# Side-chain replacements in a minibinder against a Thermus DUF72 protein

The target is a DUF72 domain-containing protein from Thermus.

Target sequence: MILEGLKGYRGYPGGFKAYAKAFPTVELSWWHRVGDKRTISRLRSLAPAGFRFSVFGHKHFSFQPSGEERRTLRRFLRRFGLFGEKRGAVRIAVPQGLDPTQLARWLDLLEEVLKEVGPVPLAFQAEEALHPLLKERGYALVNQTGGPFLYLVDPEEIPREGEGYLYRSPTSSQAAPSALHSRAEVERD

Starting binder sequence: MTDEEEDAMEARVYPEAFAKKLLIFAAIDEGGLAEARRLYRATLATLSPEEREYLKSQVEEYLAIN

Predicted structure:
């Protein structure tokens, strides 16, 4: 079973409550900062049973295995954990050109944090050159089969088998313009 | 570090924006969306660039719930 949703609920007619009646899942963009715990609590309480929240952690990570990065990973994954039983998965975009040895060291750090906070479903968006390392470590790859679950983003074809998530960009009718949205935030998916 | 400790650190790094965020959230929770938007816009005008970006990331997501 693949749960289908949109890349965010911002601008959806009728707000998140209407969104959650129409879709079983959503992908939130945690651009520079994780969601506030009060925001997470309200979203979780409004979502029906079985609803799943995924998050896209695109600008949070330096991919430097440092003490500062450990704190960033811990904060991110703890905040994601506040969705409790309504957790979907975390999508992480690996920067183009990242050295595989550097990624391996960063993954070692990530795995230490996962031992502290508990397992989290993770899907990596990465260059093909990095796929063997990520598959060897047992992570899902965005728009790839053969991992522990599917994480599909604007896919051309949907696999016949497998479980996971599918996220599409909203149409104009699904995301009415908001005076508070910046164009850069909307386009940086 | 706990979530409460991380909140306290956030309040130290962004003291003005964090305080106003809580007031704006309270206004939204009470159904005062027009007042919340006015307070939000007024606050953005007084903040440093860093605190402004912080407040935008927090408040816009919370407003969009409604």
């Amino acid at each position: 079973m693949i749960l289908e949703g949109l890349k965010g609920y911002r601008g959806y007619p009728g707000g998140f409550k209407a969104y959650a009646k129409a879709f079983p899942t959503v992908e939130l963009s945690w651009w520079h900062r994780v969601g506030d715990k009060r925001t997470i609590s309200r979203l979780r309480s409004l979502a029906p049973a079985g609803f799943r929240f995924s998050v896209f952690g695109h600008k949070h990570f330096s991919f430097q295995p440092s003490g500062e990065e450990r704190r960033t990973l811990r904060r991110f994954l703890r905040r994601f954990g506040l969705f409790g039983e309504k957790r979907g998965a975390v999508r992480i975009a690996v920067p183009q050109g990242l050295d595989p040895t550097q990624l391996a060291r960063w993954l070692d750090l990530l795995e230490e944090v996962l031992k502290e906070v508990g397992p989290v479903p993770l899907a990596f968006q990465a260059e093909e050159a990095l796929h063997p390392l990520l598959k060897e470590r047992g992570y899902a790859l965005v728009n790839q089969t053969g991992g522990p679950f599917l994480y599909l983003v604007d896919p051309e074809e949907i696999p016949r088998e497998g479980e996971g998530y599918l996220y599409r960009s909203p149409t104009s009718s699904q995301a009415a313009p908001s005076a508070l949205h910046s164009r850069a935030e909307v386009e940086r998916d | 570090m706990t979530d409460e400790e991380e909140d306290a650190m956030e309040a130290r790094v962004y003291p003005e924006a964090f305080a106003k965020k809580l007031l704006i959230f309270a206004a939204i929770d009470e159904g005062g969306l027009a007042e919340a938007r006015r307070l939000y816009r007024a606050t953005l005008a007084t903040l440093s660039p860093e605190e402004r970006e912080y407040l935008k990331s927090q408040v816009e997501e919370y407003l969009a719930i409604n």

All structures and binding effects described here are computed, not measured.

Design 1. D7A + E53K gives a large predicted loss against the starting binder, the first baseline. Binder D7 forms salt bridges with target K37, R38 and R79, while E53 only grazes target R33. No reliable complex emerges. Removing acids that face basic residues is a plausible cause, though the replacements are not tested separately.

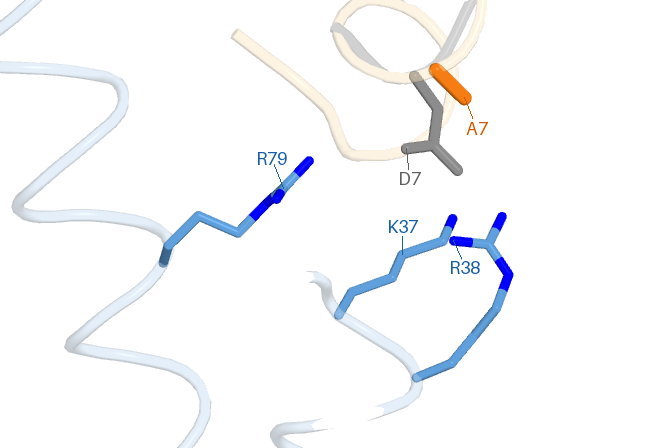
D7A overlaid on the baseline pose near target K37, R38 and R79, with the old side chain gray, the new one orange and target residues blue. Dashes in these pictures mark polar contacts in a single prediction; some don't hold up in repeat predictions, and the text doesn't count them.

Design 2. With R38K + Y40A, predicted binding is greatly reduced. Neither of these binder helix 3 residues has a steady target contact in the baseline, so contacts do not explain why the variant's placement becomes uncertain.

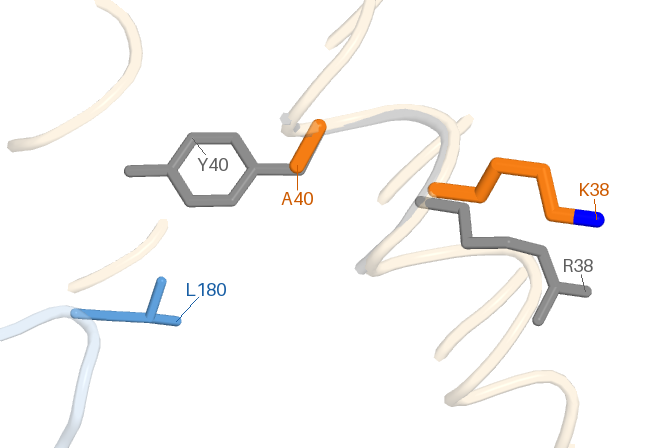
Binder R38K + Y40A overlaid on the baseline pose, with target L180.

Design 3. E61Y is expected to reduce affinity sharply. In binder helix 4, E61 packs against target T39 and makes a backbone hydrogen bond to target Y9. The tyrosine variant has no dependable pose, perhaps because its ring is too bulky for this site.

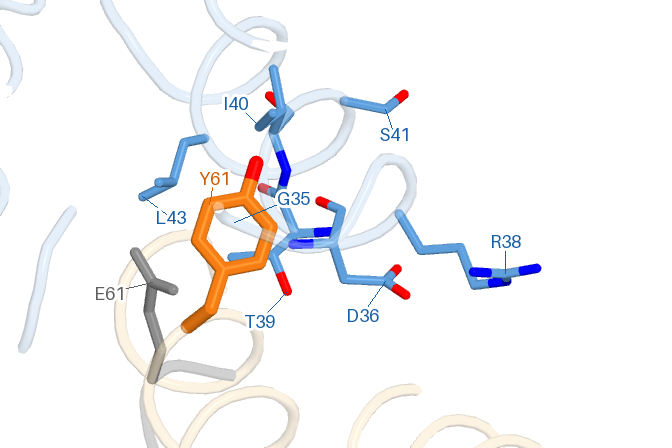
E61Y overlaid on the baseline pose, with target D36, R38, T39 and neighbors.

Design 4. E60V + Y62W brings a large predicted loss. In the baseline, binder E60 rests against target L180, and Y62 against target T39 and R42. Valine removes a charge and tryptophan adds bulk, but without a trustworthy pose neither can be singled out.

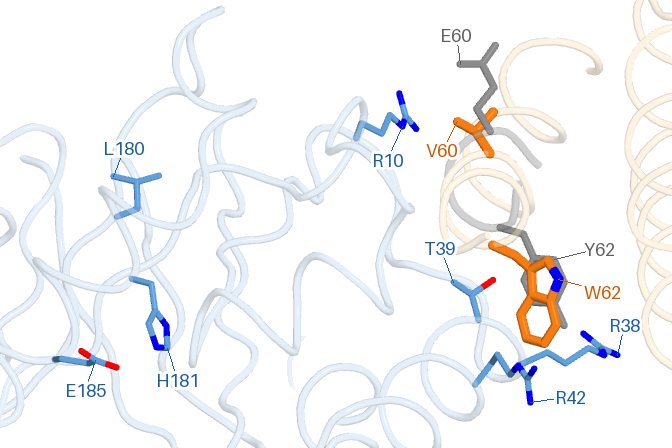
E60V + Y62W, with target R10, T39, R42 and L180 among the residues drawn.

Design 5. For F25A + Y62L, predicted binding is much weaker. F25, in binder helix 2, lies against target D36 and R38, and alanine cannot cover the same surface. Leucine also removes the ring beside target T39 and R42. Either change may account for the unresolved binding mode.

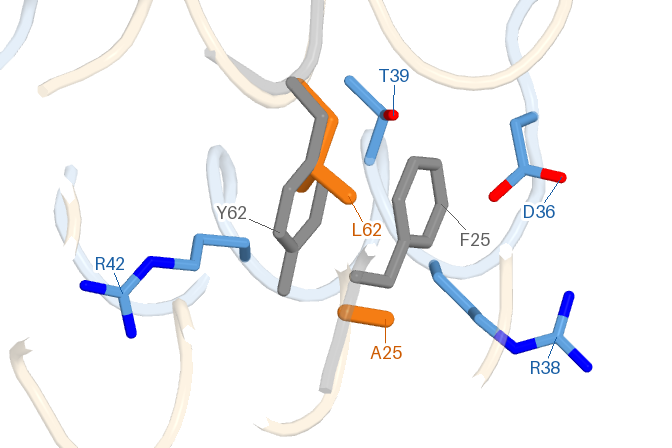
F25A + Y62L with target D36, R38, T39 and R42.

Design 6. E6L + R37A is expected to reduce affinity greatly. E6, in binder helix 1, packs on target R75 and pairs with target R78, whereas binder R37 only brushes target L180. The variant cannot be placed reliably. The missing acid is the likelier cause, since leucine cannot form a salt bridge.

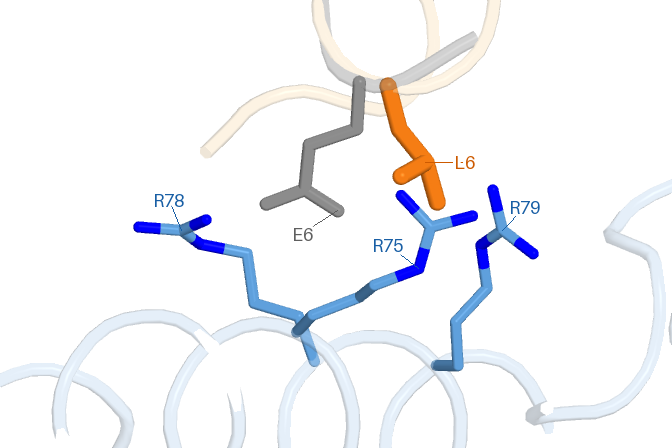
E6L overlaid on the baseline pose, with target R75, R78 and R79.

Design 7. E60S gives a clear predicted loss. Binder E60 packs against target L180, while the shorter serine makes only a glancing contact with target R10. Glutamate's reach, or its negative charge near that arginine, may matter here.

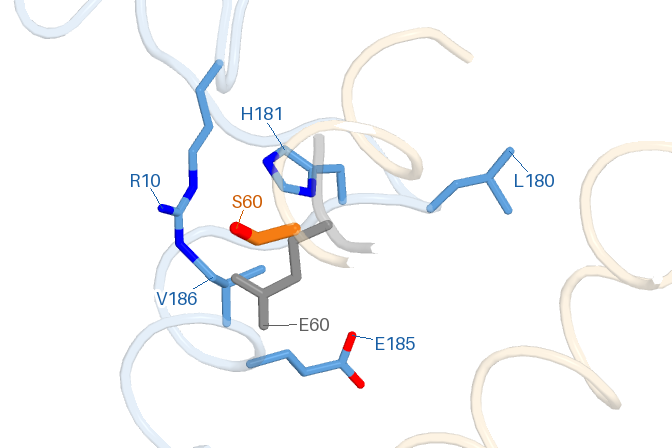
E60S with target R10, L180, H181, E185 and V186.

Design 8. With Y14F, predicted binding is essentially unchanged. Y14, in a binder loop, hydrogen-bonds to target R33. Phenylalanine lacks the hydroxyl but packs against the same arginine, and binder E60 gains a salt bridge to target R10. The hydrogen bond appears dispensable, although the baseline keeps tyrosine.

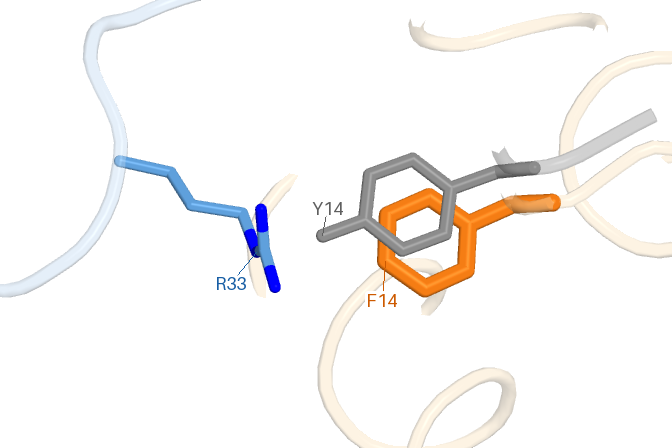
Y14F beside target R33.

Design 9. D7W + K21E produces a large predicted loss, with no credible pose. Tryptophan removes the binder acid that pairs with target K37, R38 and R79. Glutamate puts negative charge where binder K21 pairs with target D36, which may outweigh any relief of repulsion from target R38. Their separate effects are unknown.

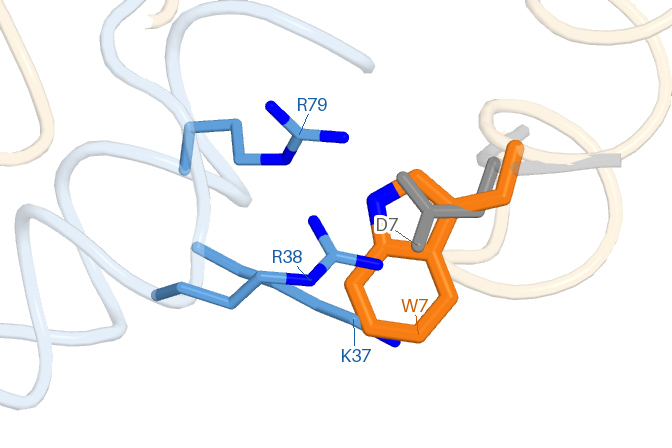
D7W overlaid on the baseline pose, with target K37, R38 and R79.

Design 10. Predicted binding is much weaker with E10F. Binder E10 forms a salt bridge with target R75, despite lying near the like-charged target D36. Phenylalanine leaves the complex poorly defined, suggesting that the ion pair is worth its cost or that the ring fits badly.

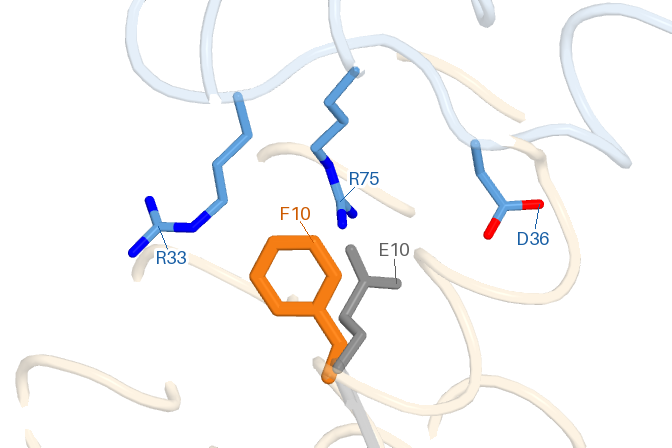
E10F overlaid on the baseline pose, with target R33, D36 and R75.

Design 11. K56E gives a predicted gain and becomes the baseline. Neither side chain at this helix 4 position contacts the target steadily. Elsewhere, binder E53 gains a salt bridge to target R33, and E60 loses its packing on target L180. The benefit may be indirect, with a more negative binder suiting an arginine-rich surface.

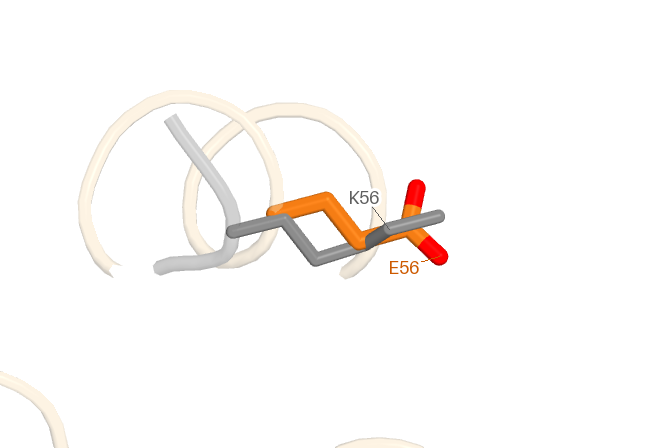
K56E, with no target residue close enough to be drawn.

Design 12. E6Q + E35Y is expected to reduce affinity severely. Binder E6 now pairs with target R75, R78 and R79, while binder E35 has no lasting contact. Glutamine keeps roughly the shape of glutamate without its charge, and no reliable pose remains. As in design 6, this points to the acid at position 6 without isolating it.

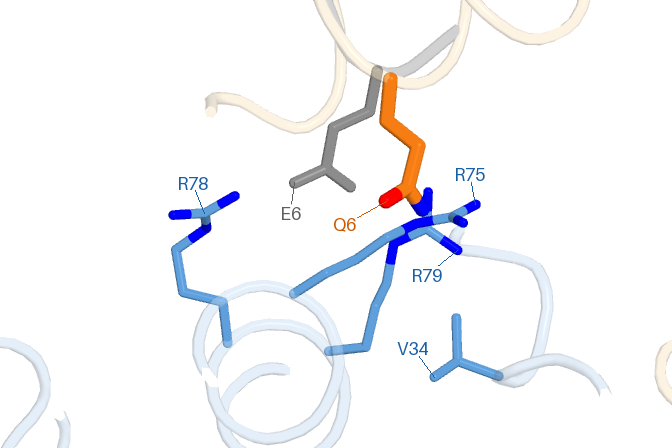
E6Q overlaid on the baseline pose, with target V34, R75, R78 and R79.

Design 13. With I28V + Y62R, predicted binding is improved, and both replacements enter the baseline. Valine gives up the faint contact of binder I28 with target R42. Binder Y62 packs on target R38, T39 and R42, whereas arginine simply brings a like charge near R42. Binder D29 and N66 also lose their salt bridge and hydrogen bond, respectively, to R42. Binder Q58 gains a hydrogen bond to the backbone of target V34, which may compensate, but the contacts explain the result poorly and neither replacement can be credited alone.

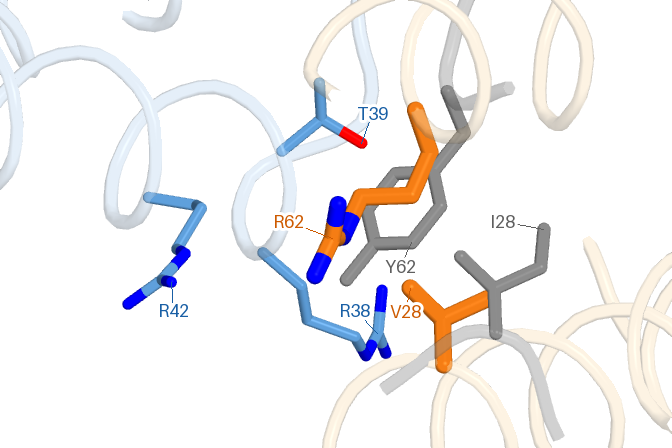
I28V + Y62R with target R38, T39 and R42.

Design 14. E60N leads to a large predicted loss. Binder E60 only skims target R10 in this baseline, yet asparagine leaves the pose uncertain. Like serine, it is shorter and neutral, so charge or length may count for more than this light contact suggests.

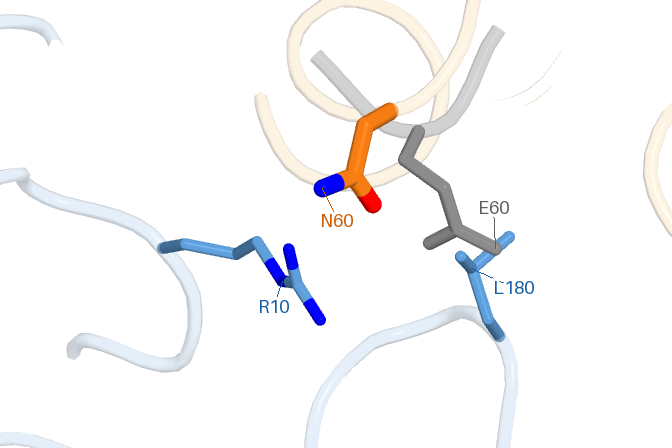
E60N with target R10 and L180.

Design 15. For L63N + I65L, predicted binding is greatly reduced and no convincing complex forms. Binder I65 packs against target Y9, R42 and L43, and its backbone hydrogen-bonds to that of target F16. Leucine's different branching may spoil this fit. Alternatively, a polar replacement for L63, which has no steady target contact, may unsettle the binder's fold.

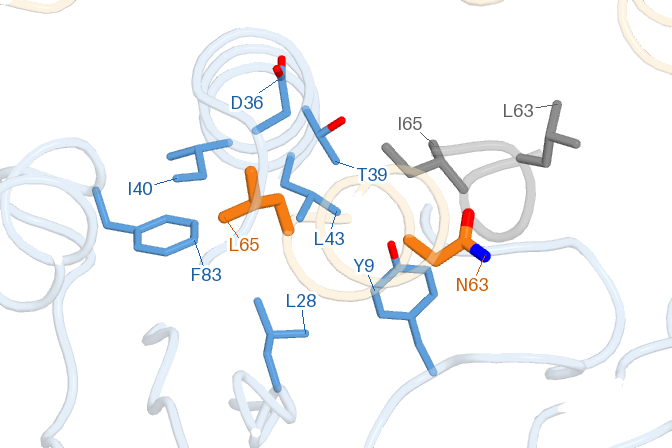
L63N + I65L overlaid on the baseline pose, with target Y9, T39, L43 and neighbors.

Design 16. E61P is expected to enhance affinity and is carried forward. Proline keeps the backbone hydrogen bond to target Y9 but loses the packing on target T39. Binder D7 gains a salt bridge to target R79, E10 no longer sits close to target D36, and D3 loses contact with target K37. Set beside E61Y, this suggests that a compact residue suits the site, perhaps by letting the binder settle differently.

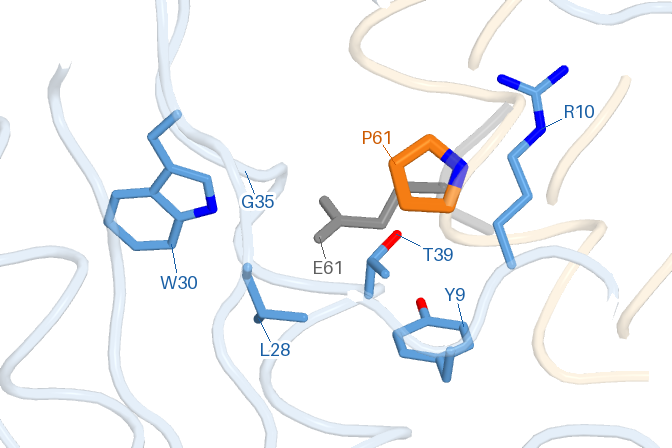
E61P with target Y9, R10, L28, W30, G35 and T39.

The best design overall carries I28V + K56E + E61P + Y62R. Its modelled interface is well defined, and its predicted binding is much stronger than that of the starting binder.

Final binder sequence: MTDEEEDAMEARVYPEAFAKKLLIFAAVDEGGLAEARRLYRATLATLSPEEREYLESQVEPRLAIN

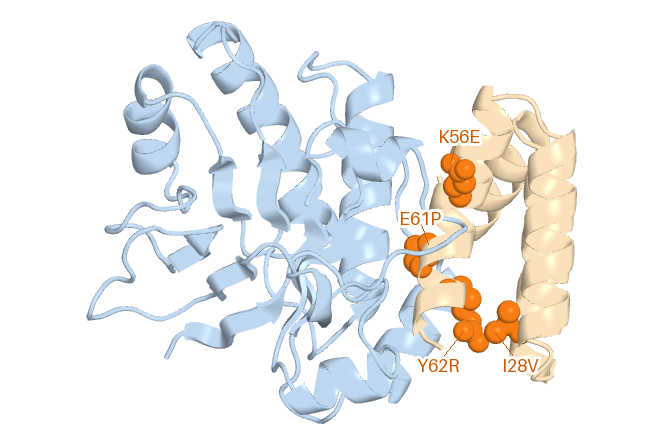
The final complex, with the target pale blue, the binder pale orange and side chains that differ from the start as orange spheres.

The predictions favor a binder that meets this basic surface with acids. Binder E6, D7 and E10 engage target K37, R38, R75, R78 and R79, with E10 the only one of these tested alone. Glutamate is also preferred at position 56, and at position 60, which ends up against target R10 and L180. Positive charge still has a place, since binder K21 pairs with target D36 and R62 is accepted alongside V28.

For packing, the models support keeping binder F25 against target D36 and R38, and I65 against target Y9, F16, R42 and L43, although both are changed only in pairs. Tyrosine or phenylalanine serves at position 14 beside target R33, and proline is favored at 61. The changes to avoid, on these predictions, are neutralizing the helix 1 acids, putting a short neutral residue at 60 and placing a bulky ring at 61.